# A nanobody against an EfeO-type cupredoxin-like domain

The target is an EfeO-type cupredoxin-like domain-containing protein from Actinomycetes, possibly just one domain of it. The binding site spans beta strands near the start and middle of its chain, along with neighboring loops.

Target sequence: MKPGAMVTVVNQDPVAHTVTAESGSGFDSGTINGNASGMFTAPTTPGTYRYICIFHSQMHGVLTVSP

The binder is a 126-residue nanobody, numbered sequentially rather than by an antibody scheme.

Starting sequence: EVQLVESGGGLVQPGGSLRLSCAASGRTSSLGGMAWFRQAPGQEREFVAGINLIDGRTLYADSVRGRFTNSRDNSKNTLYLQMNSLRAEDTAVYYCAAQSPLVIRRGGYYEQDYYWGQGTLVTVSS

Backbone model:
Amino acid sequence: MKPGAMVTVVNQDPVAHTVTAESGSGFDSGTINGNASGMFTAPTTPGTYRYICIFHSQMHGVLTVSP
Amino acid sequence: EVQLVESGGGLVQPGGSLRLSCAASGRTSSLGGMAWFRQAPGQEREFVAGINLIDGRTLYADSVRGRFTNSRDNSKNTLYLQMNSLRAEDTAVYYCAAQSPLVIRRGGYYEQDYYWGQGTLVTVSS
């Protein structure tokens, strides 16, 4: 995705989750309740950003921002 | 699977207005967001405006806030960008983008496709 892109998130689980940058790079969807949606803004600096759910730290993913 | 076609670009004088359209076709029911980006010659493509298709929230780059307005029709298949008070620095190719949402399911993250249109040129010059 490109720098600063809006990212829409859909939580299809019945429990709450987040999309939260692991290294404090700034993005955090906040709490997305079960069966609800949220969003966050991608970082403005290109790079690879690891993220987790703050409630379930074994849940993790990677966001790639391309110039 | 999803195709995006921009239109409405052209030559306009400073202070003028244009309305861009992005027609989405294909499997559009799975889309979670749509946005406008722009790229001036020699520059990186930059975010301009976006809309969350699930809840209707909009987001604008600071450089266009108050001048540009995102909207969509009732079918949610067409995104519009109303551009007012245009300036020379708004000259760029404007791209429509669409996104399937990042999905959380069964305790995991599932990223889906990101789609781009071919662009429409906006030139702001006297």

All complexes here are modeled, and all binding outcomes are predictions drawn from them. Each candidate makes a few swaps in the binder and is compared with the reference, the best design so far.

## CDR3 along the target's strand

The first candidate changes isoleucine 104 to lysine and tyrosine 109 to tryptophan, and is predicted to bind far worse. In the reference, Ile104 rests against target Val9, Asn11 and His17, while Tyr109 hydrogen-bonds to the target's backbone and lies against its Val19, Tyr51, Met59 and His60. No reliable binding mode emerges. A partly buried charge or an oversized ring could be responsible.

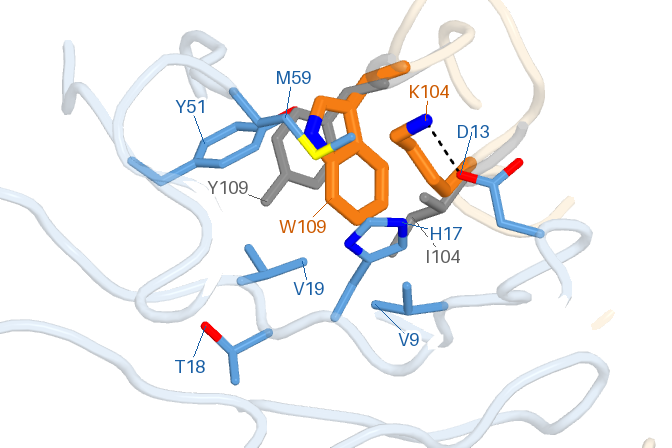
Isoleucine 104 to lysine and tyrosine 109 to tryptophan near target Val9, His17 and Tyr51, with old side chains gray, new ones orange and target residues blue. Throughout, dashed lines are the polar contacts of just the one model drawn; some don't hold up in repeat predictions, and the text doesn't count them.

Next come glutamine 99 to methionine, proline 101 to methionine, tyrosine 109 to arginine and glutamate 111 to isoleucine. The candidate scores far below the reference and has no dependable placement. Binder Gln99 and Glu111 only graze the target, so losing Pro101's ring against target Thr8 and Val10, or putting a charge at 109, seems the likelier cause.

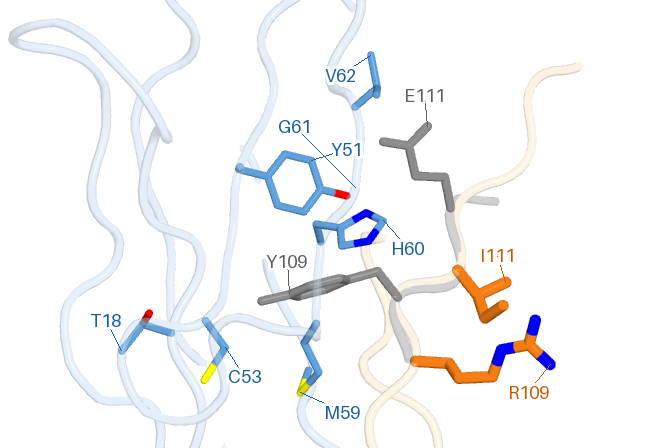
Tyrosine 109 to arginine and glutamate 111 to isoleucine near target Tyr51, His60 and Val62.

Leucine 102 to proline with isoleucine 104 to leucine is computed to be highly unfavorable. The original residues pair with the target like an extra beta strand, Leu102 through backbone hydrogen bonds to Thr8 and Val10, and Ile104 to Val10 and Gln12. Proline has no amide hydrogen to donate, which may explain why the pose becomes uncertain, though the accompanying leucine could contribute.

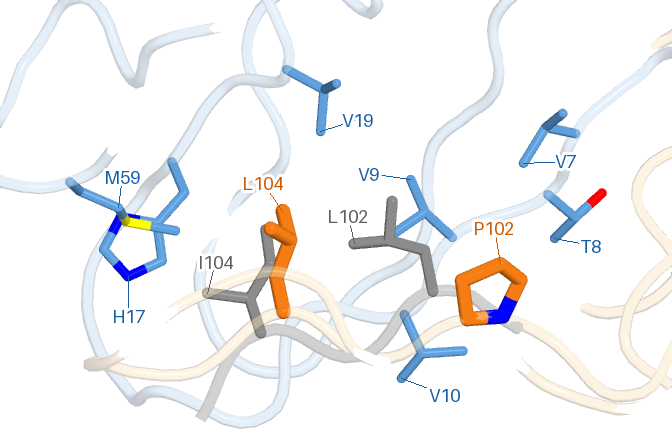
Leucine 102 to proline and isoleucine 104 to leucine beside target Thr8, Val9 and Val10.

## CDR2 and the flanks of CDR3

Changing arginine 57 to histidine and leucine 102 to isoleucine is expected to hurt. Ile102 keeps the backbone pairing and touches target Val7, Val9 and Phe40. However, His57 gives up arginine's contact with target Met39, and framework Phe37 loses target Lys2. These losses may outweigh the added nonpolar contact.

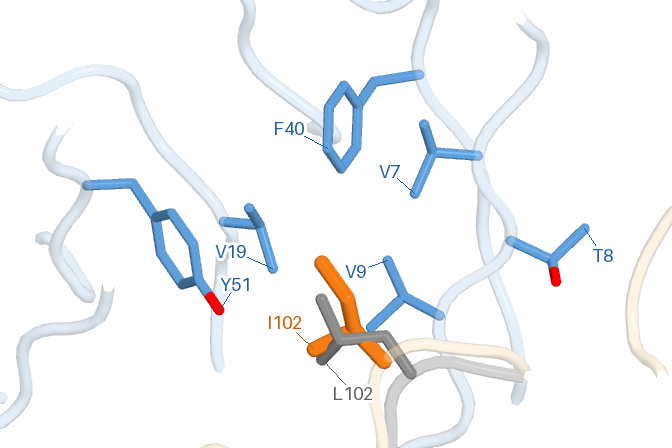
Leucine 102 to isoleucine among target Val7, Val9 and Phe40.

With glutamine 99 to arginine and valine 103 to arginine, the design is predicted to bind worse. Arg99 reaches target Met1, and binder Asn52 gains contact with target Met6, but Arg103 merely brushes target Gln12, where valine sits snugly. A compact side chain may suit that spot better than a long, charged one.

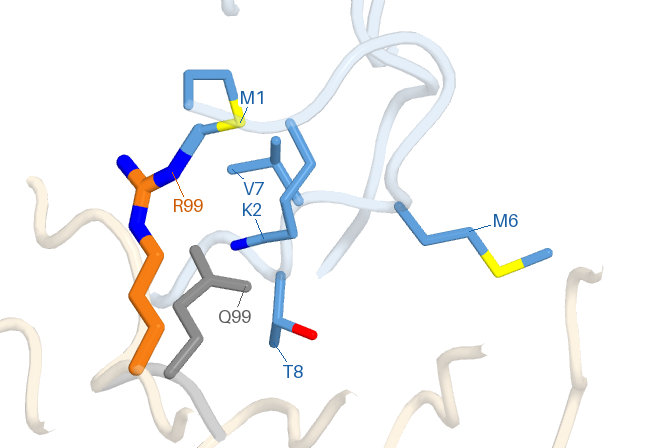
Glutamine 99 to arginine near target Met1, Met6 and Thr8.

Another candidate combines isoleucine 51 to asparagine, asparagine 52 to aspartate, glycine 107 to leucine and tyrosine 114 to threonine. It scores far below the reference. Gly107's backbone bonds to target Asp13 in the reference, while the other positions make only glancing contact. The variant has no convincing pose, perhaps because its loops change shape.

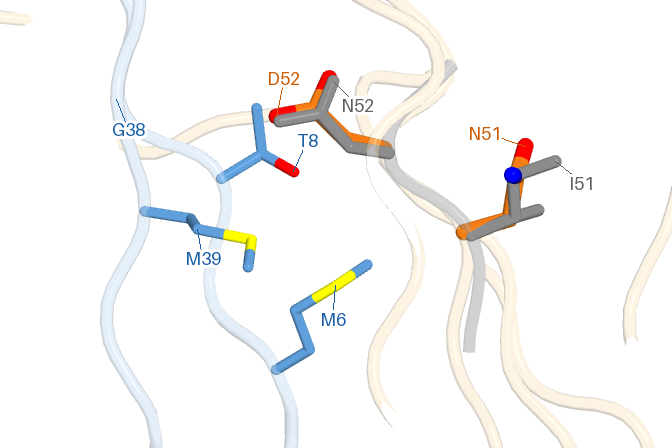
Isoleucine 51 to asparagine and asparagine 52 to aspartate near target Met6, Thr8 and Met39.

Arginine 57 to isoleucine with tyrosine 109 to threonine is expected to hurt greatly. The swaps remove the side chain lying on target Met39 and the ring lying among target Val19, Tyr51 and Met59. With no trustworthy complex to inspect, their effects cannot be separated.

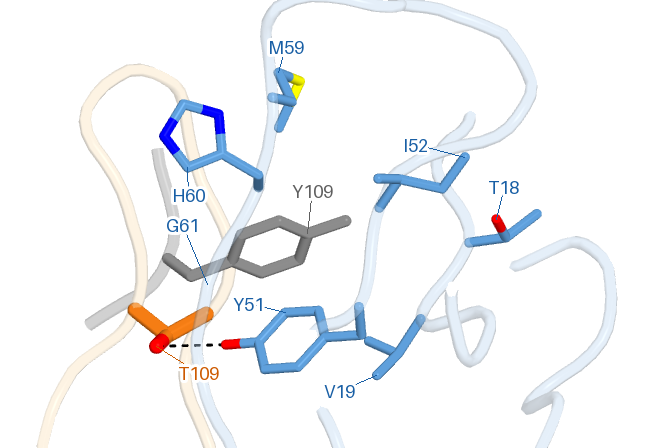
Tyrosine 109 to threonine near target Val19, Tyr51 and Met59.

Tyrosine 109 to threonine, now with glutamine 112 to serine, is predicted to bind better and becomes the reference. Thr109 trades the ring's broad contacts for a hydrogen bond to target Tyr51, and Ser112 grazes target Met1. Binder Gln99 now bonds to target Thr8, Arg106 leans on target Asp13 and Tyr114 on target Met1, although Gly32 and Gly107 lose their backbone bonds. The ring is evidently dispensable here, which casts suspicion on Ile57 in the preceding candidate.

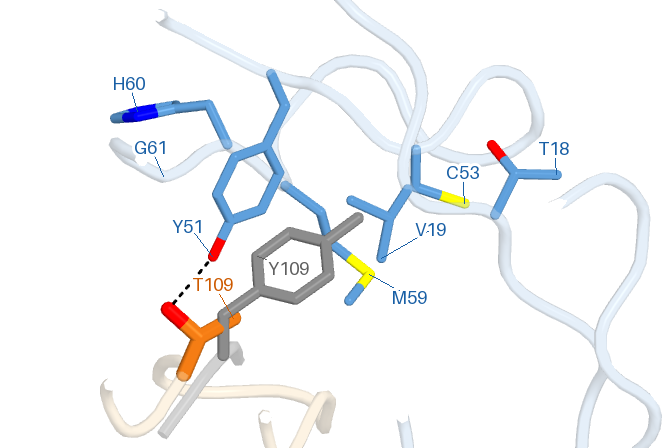
Tyrosine 109 to threonine near target Thr18, Tyr51 and His60.

Asparagine 52 to serine plus serine 112 to asparagine is computed to be very unfavorable. In the new reference, Asn52 touches target Thr8 and hydrogen-bonds to target Ser37. Serine loses that bond, plausibly because it is too short, and binder Arg106 no longer lies against target Asp13. Position 112 skims target Met1 either way, so the contacts point toward 52.

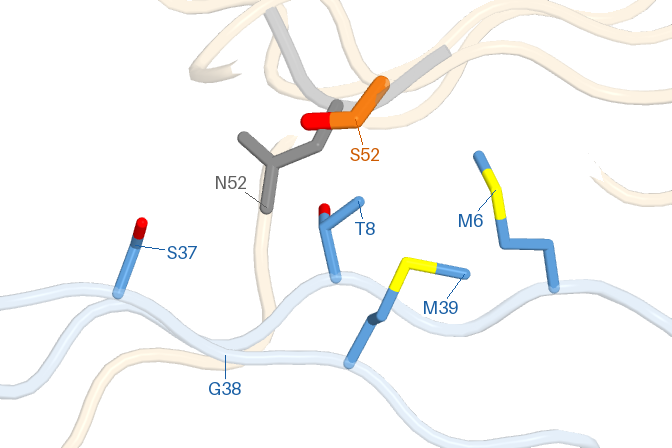
Asparagine 52 to serine near target Thr8, Ser37 and Gly38.

## Around the paired strands

Swapping glycine 33 to alanine, valine 103 to tyrosine, isoleucine 104 to glutamate and threonine 109 to serine gives a design that scores far below the reference. Its placement is unresolved. Ile104 lies against target Asn11, His17 and Met59, where a carboxylate might be costly to shield from water, but Val103's contact with target Gln12 is also at stake.

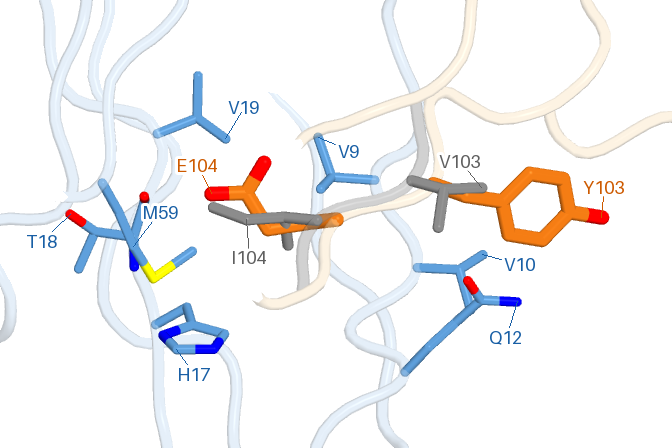
Isoleucine 104 to glutamate and valine 103 to tyrosine near target Gln12, His17 and Met59.

Methionine 34 to leucine, aspartate 55 to asparagine, glutamine 99 to asparagine and serine 100 to valine are together expected to help, and all are carried forward. Asn55 bonds to the backbone of target Ser37, which aspartate only brushes; unlike a carboxylate, its amide can donate a hydrogen bond. Asn99 keeps glutamine's bonds to target Thr8 but drops the one to target Met6. Leu34 and Val100 make little or no contact. Elsewhere, binder Asn52 bonds to target Gly38, Leu102 reaches target Phe40, and Gly107 regains target Asp13 as Arg106 loses its packing there. No single swap can claim the gain.

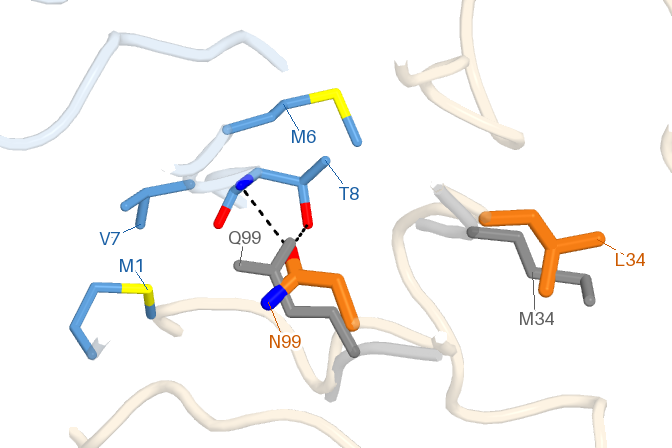
Glutamine 99 to asparagine and methionine 34 to leucine near target Met6, Val7 and Thr8.

Leucine 102 to arginine with threonine 109 to arginine is predicted to bind much worse, with no settled pose. Leu102 occupies a hydrophobic patch of target Val9, Val19, Phe40 and Tyr51, and Thr109 bonds to that same tyrosine. Long, positively charged side chains probably fit this surface poorly.

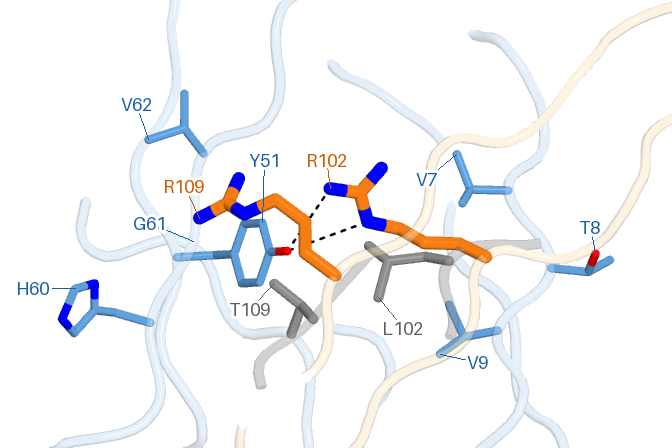
Leucine 102 to arginine and threonine 109 to arginine near target Val9, Tyr51 and His60.

Isoleucine 104 to valine and tyrosine 114 to serine are computed to be strongly unfavorable together. Valine offers less bulk to target Val9, His17 and Met59. Serine removes a ring that covers target Met1 and Ala5 and bonds to the backbone of target Met6. Either loss could explain why no reliable complex emerges.

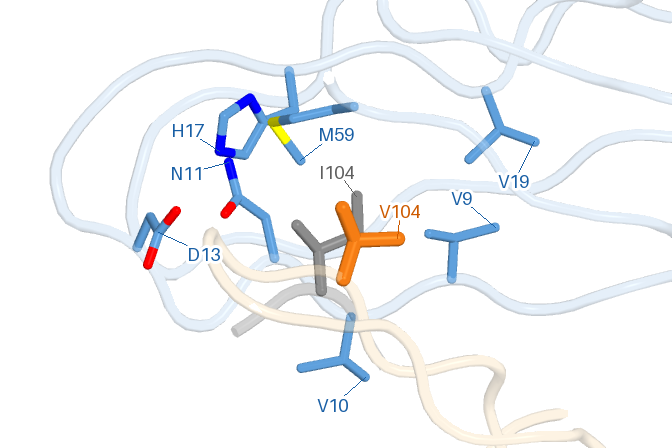
Isoleucine 104 to valine among target Val9, His17 and Met59.

## The rim of the interface

Glycine 32 to asparagine with glycine 50 to valine scores far below the reference. The glycines only skim target Thr8 and Met6, respectively, so lost contacts hardly explain the uncertain pose. Added side chains may crowd the interface or strain the binder's backbone.

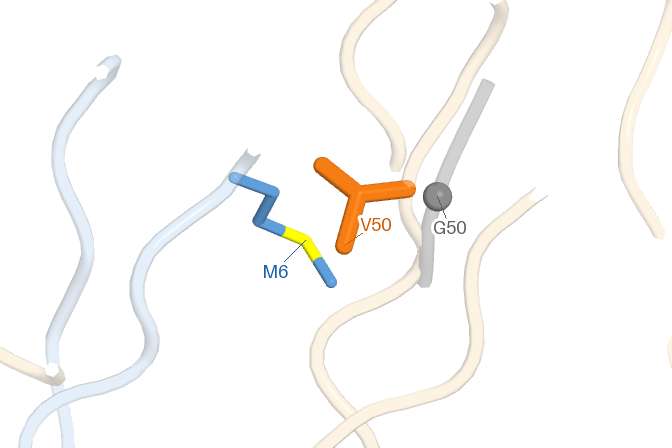
Glycine 50 to valine near target Met6, with the variant laid onto the reference pose.

A further candidate carries glycine 32 to alanine, isoleucine 51 to leucine, isoleucine 104 to valine and serine 112 to asparagine. It is expected to hurt severely and yields no dependable pose. Of the original residues, only Ile104 is closely engaged, against target Val9, Asn11, His17 and Met59. Valine there is again a suspect, though it is never tested alone.

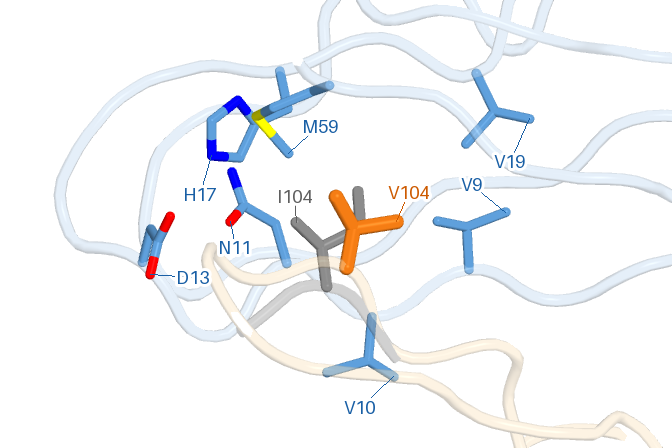
Isoleucine 104 to valine near target Val9, Asn11 and Met59.

With isoleucine 51 to alanine and asparagine 52 to lysine, the nanobody is predicted to bind far worse and cannot be placed with confidence. Asn52 bonds to target Ser37 and the Gly38 backbone, an arrangement the longer lysine is unlikely to reproduce. Ile51 scarcely meets the target but may support CDR2.

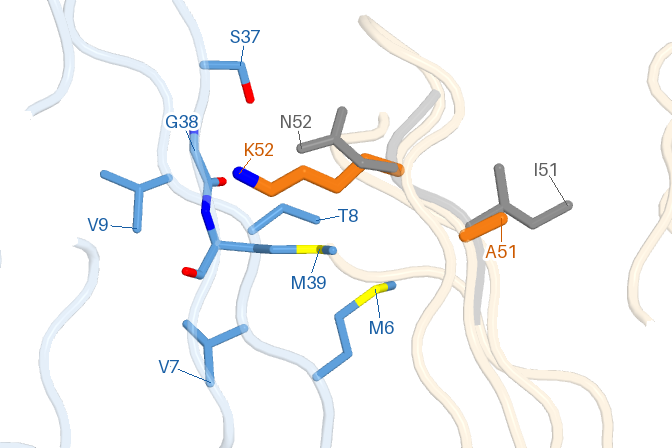
Asparagine 52 to lysine and isoleucine 51 to alanine near target Thr8, Ser37 and Gly38, with the variant laid onto the reference pose.

Glycine 33 to phenylalanine, isoleucine 51 to histidine, leucine 59 to valine and threonine 109 to isoleucine are jointly computed to be highly unfavorable. The swaps add bulk near target Met6 and Thr8, shorten the leucine resting on Met6, and remove the hydroxyl bonded to target Tyr51. No credible pose shows which matters most.

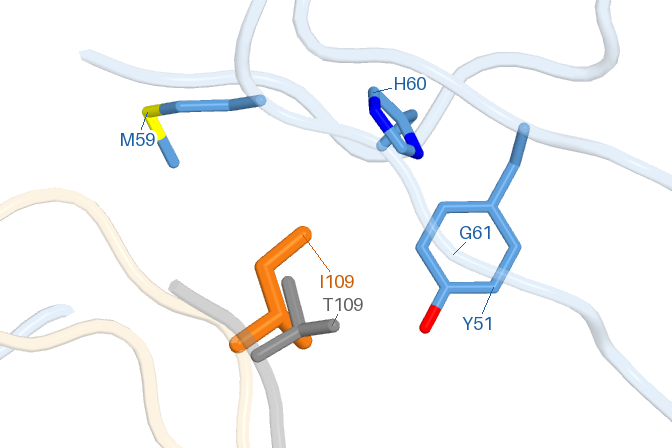
Threonine 109 to isoleucine near target Tyr51, Met59 and His60.

Glycine 107 to serine with aspartate 113 to tryptophan scores above the reference and replaces it. Ser107 loses glycine's backbone bond to target Asp13, and Trp113, like the aspartate, just grazes target Met1. Binder Leu102 also loses target Phe40, and Thr109 loses target Tyr51. The contacts do not explain the improvement.

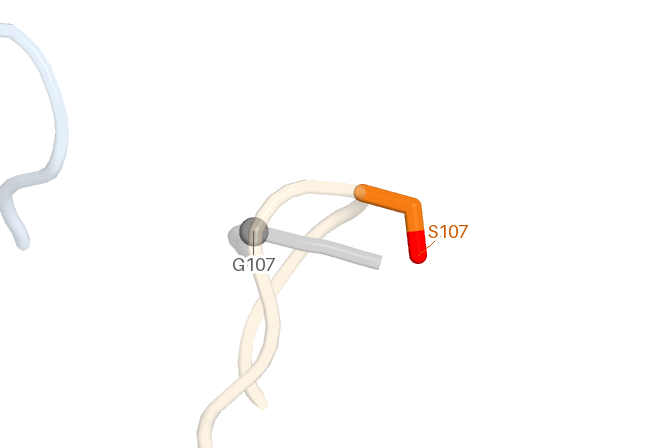
Glycine 107 to serine, with the old binder laid onto the new pose and no target residue close enough to draw.

## What the target wants

This design is the overall best, predicted to bind far better than the start and with a confidently modeled interface. Its changed residues are Leu34, Asn55, Asn99, Val100, Ser107, Thr109, Ser112 and Trp113.

Final sequence: EVQLVESGGGLVQPGGSLRLSCAASGRTSSLGGLAWFRQAPGQEREFVAGINLINGRTLYADSVRGRFTNSRDNSKNTLYLQMNSLRAEDTAVYYCAANVPLVIRRSGTYESWYYWGQGTLVTVSS

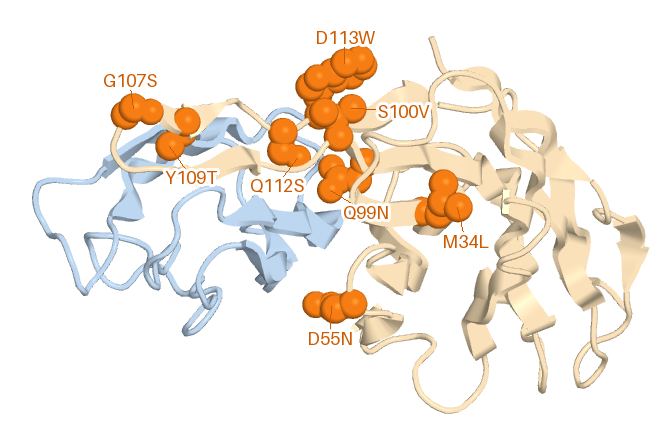
The whole final complex, with the target pale blue, the binder pale orange and side chains that differ from the start as orange spheres.

The predictions favor a CDR3 that pairs its backbone with target Thr8, Val10 and Gln12. Binder Pro101, Leu102, Val103 and Ile104 supply the nonpolar side chains along this stretch, with Leu102 and Ile104 covering target Val9 and its neighbors. Arg106 extends the contact to target Asp13, His17 and Met59.

Beside that core, the predictions favor short, neutral amides: binder Asn52 and Asn55 toward target Ser37 and Gly38, and Asn99 toward target Thr8. Aromatic and nonpolar binder residues Phe37, Phe47, Leu59, Tyr114 and Trp116 cover the target's N-terminal stretch. Position 109 accepts a small threonine and need not keep its contact with target Tyr51.

The predictions disfavor designs with charge at binder positions 102 to 104 or 109, proline at 102, replacements for Ile104 or Asn52, changes at Ile51, or added bulk at Gly32, Gly33 and Gly50. Because the swaps always come in groups, these cautions are inferences about individual positions.